Q: What surface does this antibody Fv cover on its target, the plasmid maintenance system killer protein from Alphaproteobacteria bacterium 41-28?

Target: MKKEQPRKKEDTPSKDTEGKLKSFSSKETETIWTLRDADAYEGKALELLDLLNNTQSMHHLRTMTLPGTQLEKLKGDRKGQVSLRVIGPYRLCFNWTPGVGATNIEIVDYHR

Starting design: VH: EVQLVESGGGLVQPGGSLRLSCAASGFTISEYVSSWVRQAPGKGLEWVASIWIQAGIIDYADSVKGRFTISADTSKNTAYLQMNSLRAEDTAVYYCARMDTDEEVFDLWGQGTLVTVSS VL: DIQMTQSPSSLSASVGDRVTITCRASQDIGHSLAWYQQKPGKAPKLLIYSGDDLQSGVPSRFSGSGSGTDFTLTISSLQPEDFATYYCQQYRNVLLTFGQGTKVEIK

The two are predicted to dock like this:
């Protein structure tokens, strides 16, 4: 989508307390989810957050995302976290607890 | 306590059909991905097909697409592999395995059932 | 399809030896790699997942390492019960593939 006509504003839904997005570790990421009125970068992030909010498991998430999304289980300093590619070097990172959902959700500039 | 038991293997002629069953006990198959992995005599492991009932997702290896159909019956806690148009190269021990939907690895395997495709 | 190539195809080693088996993926699979052990006449058994995570109940002499395209399974001190064939398997996508196997024989 190019263009630039501003997207029509949708009523921003309240956070879904029944969904799988349980907590955010960055205000930027939480703001993207809450406002839901975003440019192309924020639009891709919101798409991934919507998918994550509705996933039942990591395998479910893998089947719902395109191959370019590069779902990865992280190691080192981020062991226990999972990442999805947003755009360029930016990754949506989170912890996943089976039966509960995603916590510590943030978008980071992941250079590699 | 938890286990998978395959059945239905046997000798069949090329072009024939055979249906394998994988009965699960100690857990509910709808909570996992059910898969078939085969091993030809003296050879390595080859994934064949997977079914995830809750998500309505089925995947096949290219070598069996169009000939094999994986299915499941939650009321019997059993997965099935319908094998049609069998070929000699389908001769193998067929293992049933389950995949945890979060770790995505095969953490439980049956003991296998032998399928021999021969004149 | 992601091809998985193991090396060596077979090896012989003595009890107590350090054994190293390698697995190479034809494309970047991140950490989505598992190792299985299979003894003759038995089903495979999961040893390692996510490249380096040890499955519950597996002895600590087994370890995994690597990421991307190159992975290693190490047995730090080979025991008599470790003679078996070892397989790597990628699960980066839904089309799962295994390496061809590495047979470990005890001298």
């Amino acid at each position: 989508m190019k263009k630039e006509q501003p997207r029509k504003k949708e009523d921003t839904p309240s956070k879904d307390t029944e969904g799988k997005l349980k907590s955010f570790s960055s205000k930027e990421t939480e703001t993207i989810w809450t406002l839901r009125d975003a440019d192309a970068y924020e639009g891709k992030a919101l798409e991934l957050l919507d998918l994550l909010n509705n996933t039942q498991s990591m395998h479910h998430l893998r089947t719902m995302t395109l191959p370019g999304t590069q779902l990865e289980k992280l190691k080192g300093d981020r062991k226990g976290q999972v990442s999805l590619r947003v755009i360029g070097p930016y990754r949506l990172c989170f912890n996943w607890t089976p039966g509960v959902g995603a916590t510590n959700i943030e978008i980071v500039d992941y250079h590699r | 306590e938890v286990q998978l038991v395959e059945s239905g293997g046997g000798l069949v002629q090329p072009g024939g059909s055979l249906r394998l069953s994988c009965a699960a006990s100690g857990f509910t198959i709808s909570e996992y991905v059910s898969s078939w992995v085969r091993q030809a005599p003296g050879k390595g492991l080859e994934w064949v097909a997977s079914i995830w009932i809750q998500a309505g997702i089925i995947d096949y290896a290219d070598s069996v697409k169009g000939r094999f159909t994986i299915s499941a019956d939650t009321s019997k806690n059993t997965a099935y592999l319908q094998m049609n148009s069998l070929r000699a190269e389908d001769t193998a021990v067929y293992y049933c395995a389950r995949m945890d939907t979060d770790e995505e690895v095969f953490d439980l395997w049956g003991q296998g059932t032998l399928v021999t495709v021969s004149s | 399809d992601i091809q998985m190539t193991q090396s060596p195809s077979s090896l012989s080693a003595s009890v107590g030896d350090r054994v190293t088996i390698t697995c190479r993926a034809s494309q970047d699979i991140g950490h989505s790699l598992a190792w299985y052990q299979q003894k003759p006449g038995k089903a495979p058994k999961l040893l390692i997942y996510s490249g380096d995570d040890l499955q519950s109940g597996v002895p600590s002499r087994f370890s995994g390492s690597g990421s991307g395209t190159d992975f290693t399974l190490t047995i730090s001190s080979l025991q008599p019960e470790d003679f078996a064939t070892y397989y790597c398997q990628q699960y980066r996508n839904v089309l799962l593939t295994f390496g061809q196997g590495t047979k470990v024989e005890i001298k």

A: It covers a helix bearing H59, H60 and R62, and nearby loops carrying K73, K75 and K79. All structures and outcomes here are computed, not measured. HC and LC mark the binder's heavy and light chains, each numbered sequentially; unmarked residues are the target's. Each trial is compared with the template, the best design so far.

Q: LC D53, in CDR-L2, forms salt bridges with K75 and K79. Does LC D53G lose affinity?

A: Yes, a large loss is predicted. No reliable pose emerges, but glycine cannot pair with either lysine and may also loosen the loop.

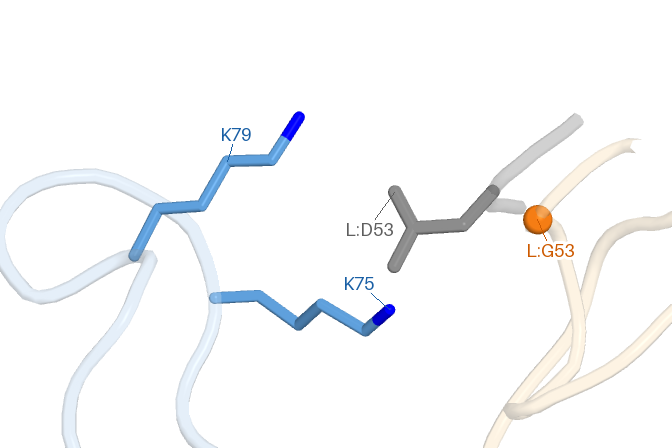
LC D53G near K75 and K79, with the old side chain gray, the new residue orange and target residues blue. Each close-up shows one of several predicted models, with close polar atoms joined by dashes; only those that persist from model to model count as bonds in the text.

Q: Does LC D53N, replacing that same lysine partner, bind better or worse than the template?

A: Worse; predicted binding drops, again with an uncertain pose. Asparagine keeps aspartate's shape without its charge, so both trials suggest the charge matters. LC D53 stays.

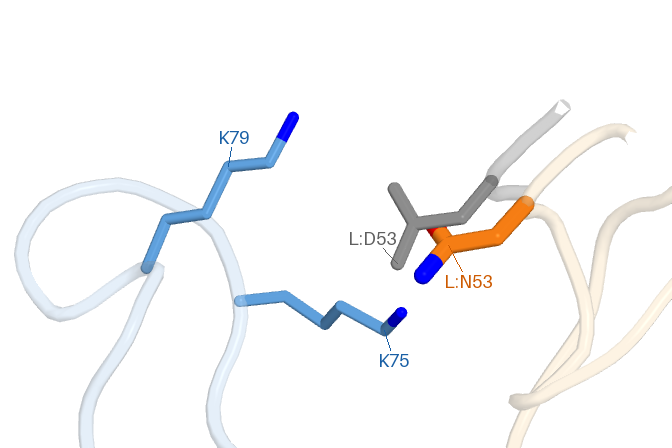
LC D53N beside K75 and K79.

Q: HC T101, in CDR-H3, hydrogen-bonds through its backbone to S57 and the backbone of H59. Should HC T101W bind worse?

A: Yes, it is expected to be far worse than the template. Tryptophan may be too bulky here, though there is no dependable pose to confirm that.

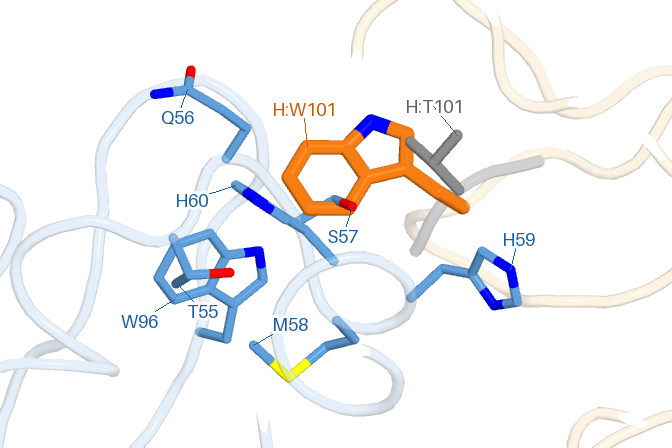
HC T101W laid onto the template's pose, near S57, H59 and W96.

Q: HC W52, in CDR-H2, rests against H59 and H60. LC H31, in CDR-L1, touches K75 and hydrogen-bonds to the K73 backbone. Could combining HC W52T, HC T101F and LC H31W cost some grip?

A: Yes, the modelled grip loosens. HC T52 only grazes H59, and LC W31 keeps K75 but loses the hydrogen bond. HC F101 lies against S57 and retains the backbone bond to H59. No single substitution can be blamed.

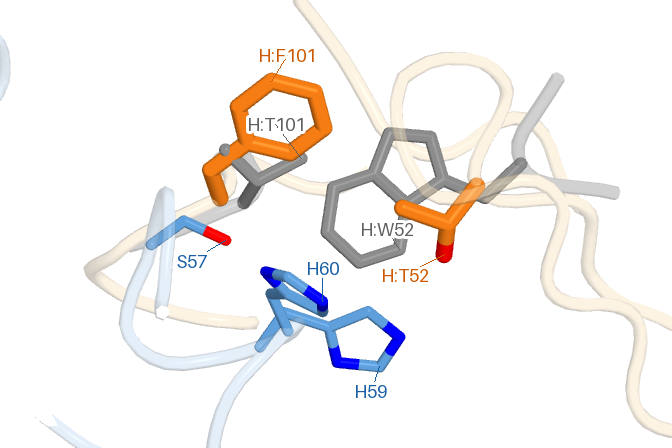
HC T101F and HC W52T with S57, H59 and H60.

Q: Does HC T101P, replacing that backbone-bonded threonine, lose affinity?

A: No, it gains predicted affinity and becomes the template. Proline keeps both hydrogen bonds and nestles against S57, while HC W52 shifts to Q56 and S57. A compact ring may hold the loop in its binding shape without aromatic bulk.

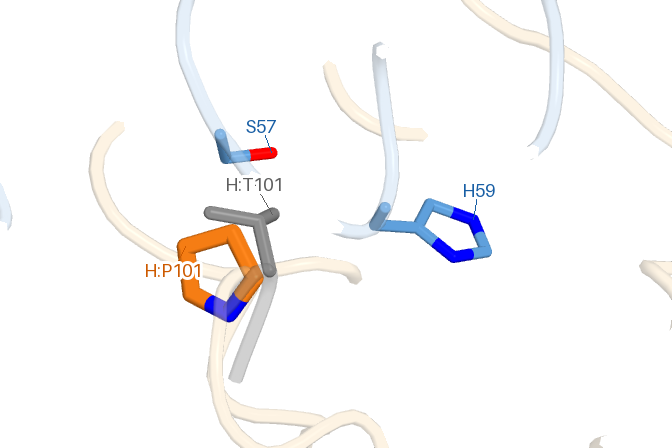
HC T101P beside S57 and H59.

Q: With HC W52 now against Q56 and S57, I'm deciding whether to order HC W52D. Is it better or worse?

A: Better; computed binding improves, making this the template. Aspartate touches H59 and hydrogen-bonds to it, although the hydrogen bonds from HC E104 to H59 and HC P101 to S57 disappear. A small acidic partner probably suits this histidine.

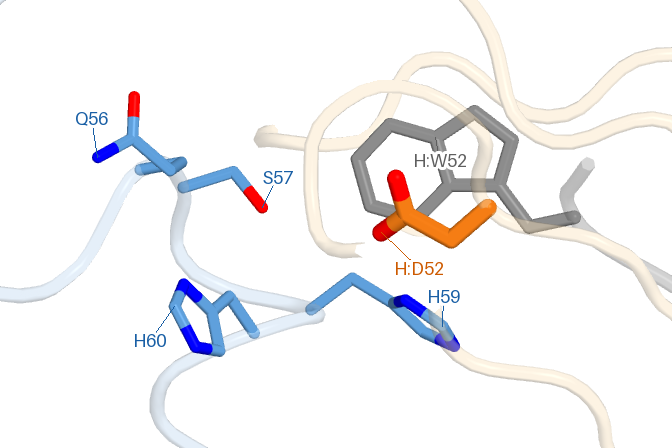
HC W52D with Q56, S57, H59 and H60.

Q: Its neighbor HC I53 has no lasting target contact. Should HC I53T bind worse?

A: No, it should bind about the same, and the template stands. Threonine finds no steady partner either, which may explain the tolerance.

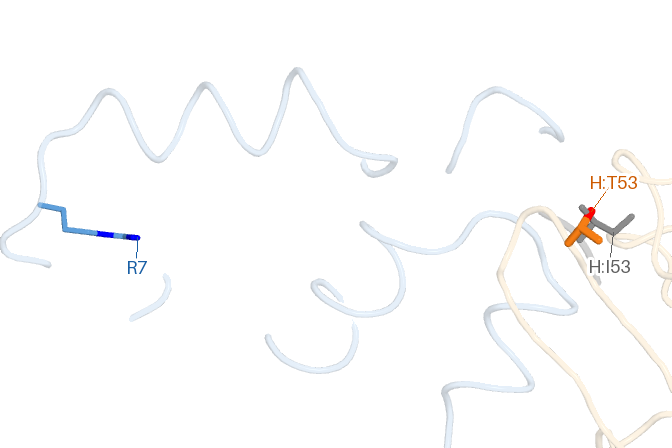
HC I53T shown with R7.

Q: HC E104, in CDR-H3, lies against M58 and H59 and forms salt bridges with R62 and K73. Could HC E104L weaken the grip?

A: No, the predicted grip stays much as before, and so does the template. Leucine gives up the salt bridges but fits against H59 and R62, perhaps compensating through nonpolar contact.

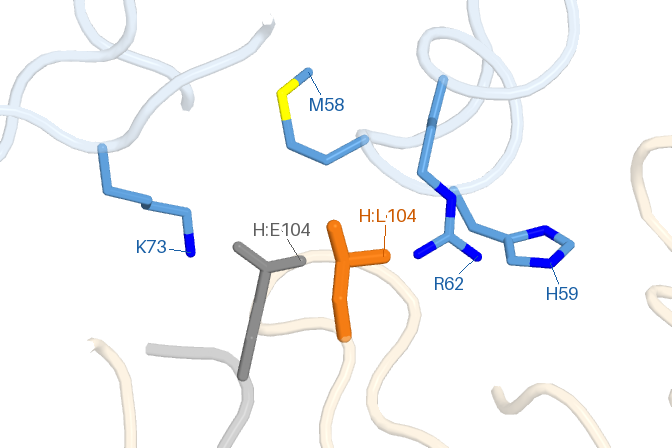
HC E104L among M58, H59, R62 and K73.

Q: In the same loop, HC D102 touches S57, W96 and P98. It hydrogen-bonds to W96 and the M58 backbone, and through its own backbone to K73. Does HC D102T lose affinity?

A: Yes, affinity is predicted to fall. Only the K73 bond survives, and HC P101 loses its backbone bond to H59. The carboxylate apparently anchors the loop, and it stays.

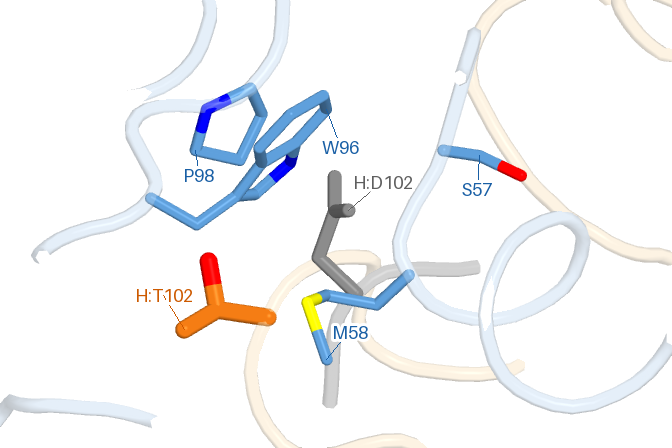
HC D102T with S57, M58, W96 and P98.

Q: Back at the glutamate bridging R62 and K73, is HC E104F better or worse?

A: Worse; modelled binding drops. Phenylalanine contacts M58, H59, R62 and L71, but the salt bridges go, as do backbone bonds from HC E103 to K73 and LC R92 to R62. Leucine loses those too, so the ring's size or shape is the likelier problem.

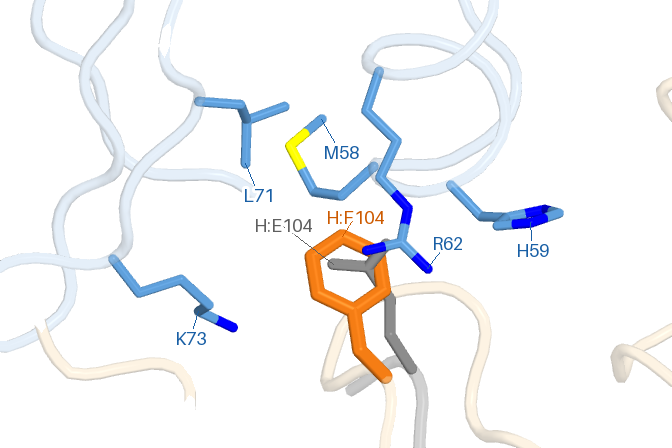
HC E104F among M58, H59, R62, L71 and K73.

Q: HC D59, in CDR-H2, makes no consistent contact with the target. Should HC D59E bind worse?

A: No, it is expected to match the template, which is kept. The longer side chain has the same charge and still engages nothing steadily.

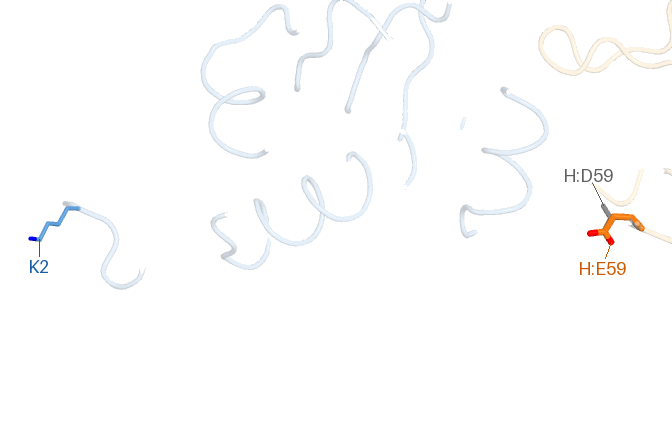
HC D59E shown with K2.

Q: In CDR-H2, HC Q54 brushes Q56 and HC A55 sits against H60; in CDR-L1, LC S32 just reaches R62. Could HC Q54K, HC A55V and LC S32D together cost grip?

A: No, the predicted grip tightens, and all three enter the template. HC K54 lies along Q56, HC V55 touches Q56 and H60, and LC D32 forms a salt bridge with R62. Fuller packing and charge pairing may both help, but this trial cannot separate them.

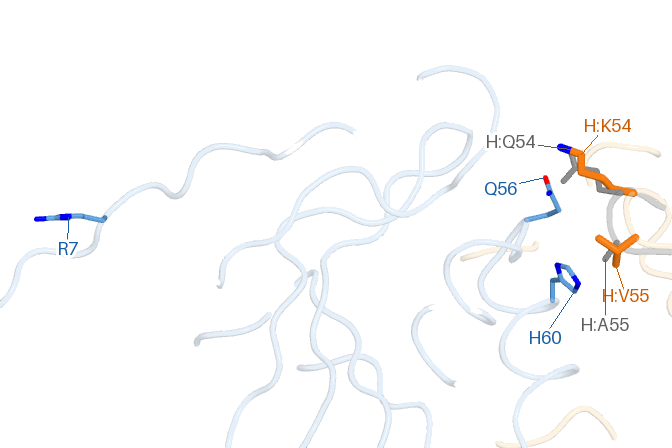
HC A55V and HC Q54K with R7, Q56 and H60.

Q: In CDR-H1, HC I29 has no regular target partner and HC V33 touches H59. LC H31 rests on K75. Does combining HC I29L, HC V33I and LC H31Y lose affinity?

A: No, computed affinity is preserved, and the template is unchanged. These positions keep their contact pattern. Elsewhere, HC D52 releases H59 while HC E104 gains a hydrogen bond to it, so gains and losses may cancel.

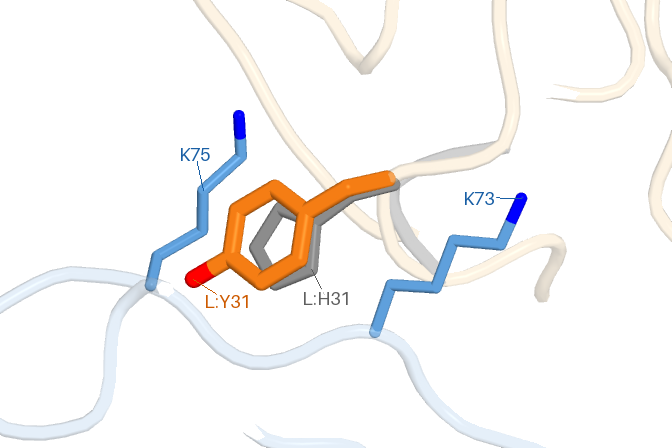
LC H31Y near K73 and K75.

Q: LC N93, in CDR-L3, skims R62. Would LC N93F be better or worse to order?

A: Neither; predicted binding is about the same, so it is not adopted. The ring only brushes P67, probably too lightly to add much.

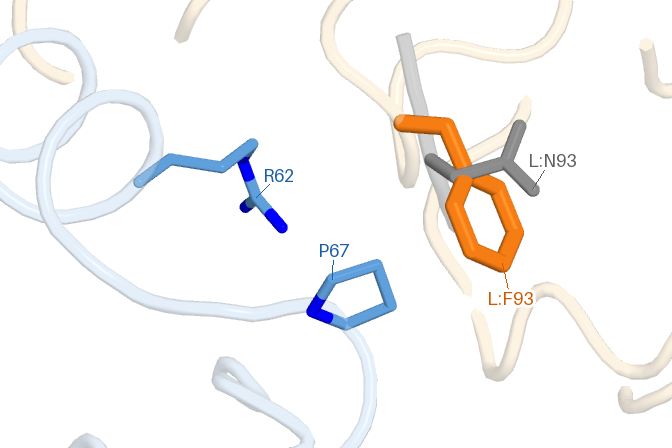
LC N93F with R62 and P67.

Q: HC D52 hydrogen-bonds to H59, HC M99 in CDR-H3 presses on it, and HC E104 touches it while pairing with R62 and K73. Should HC D52N, HC M99Y and HC E104Q together bind worse?

A: Yes, far worse than the template in the prediction, with no trustworthy pose. Removing two negative charges and adding bulk around H59 could disrupt the fit, but the individual effects are unknown.

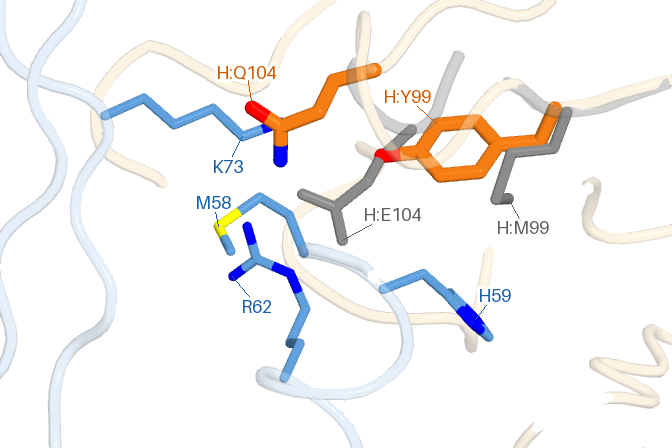
HC E104Q and HC M99Y laid onto the template's pose, with M58, H59, R62 and K73.

Q: HC V55 contacts Q56 and H60. Could reverting it with HC V55A cost grip?

A: No, the modelled grip holds. Alanine keeps only H60, which HC I57 now also touches. The template retains valine, but the earlier gain probably owes more to HC Q54K, LC S32D or both.

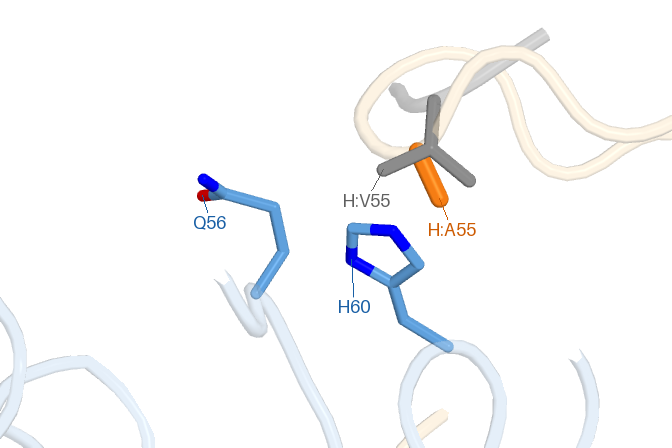
HC V55A beside Q56 and H60.

Q: Which design is best overall?

A: The one carrying HC W52D, HC Q54K, HC A55V, HC T101P and LC S32D. It is predicted to bind far better than the start, with a confidently modelled interface.

Final design: VH: EVQLVESGGGLVQPGGSLRLSCAASGFTISEYVSSWVRQAPGKGLEWVASIDIKVGIIDYADSVKGRFTISADTSKNTAYLQMNSLRAEDTAVYYCARMDPDEEVFDLWGQGTLVTVSS VL: DIQMTQSPSSLSASVGDRVTITCRASQDIGHDLAWYQQKPGKAPKLLIYSGDDLQSGVPSRFSGSGSGTDFTLTISSLQPEDFATYYCQQYRNVLLTFGQGTKVEIK

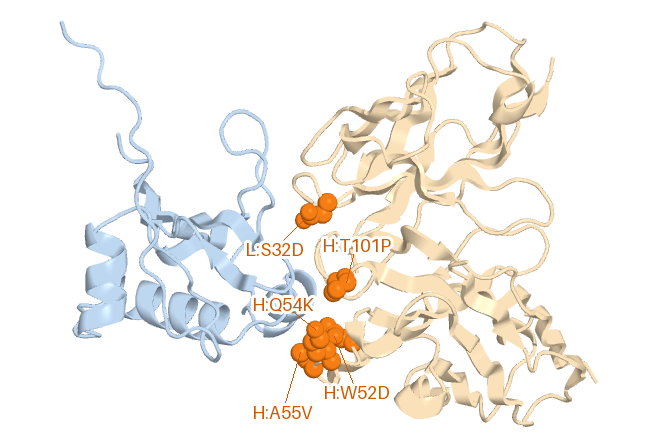
The final complex, with the target pale blue, the binder pale orange and side chains that differ from the start as orange spheres.

Q: What does this target want from a binder?

A: The predictions favor a close-fitting CDR-H3 at the start of the helix, with proline at HC 101 against S57 and aspartate at HC 102 bonding to M58 and W96. Around it they favor acidic side chains: HC D52 for H59, and LC D53 for K75 and K79. LC D32 facing R62 and HC K54 along Q56 are supported only as part of a group. Not every salt bridge is essential, since HC 104 accepts leucine as well as glutamate.

They disfavor removing the charge at LC 53, threonine at HC 102, and large aromatic rings at HC 101 or HC 104. Substitutions at HC 53, HC 59 and LC 93, which leave those positions with little or no target contact, make little predicted difference.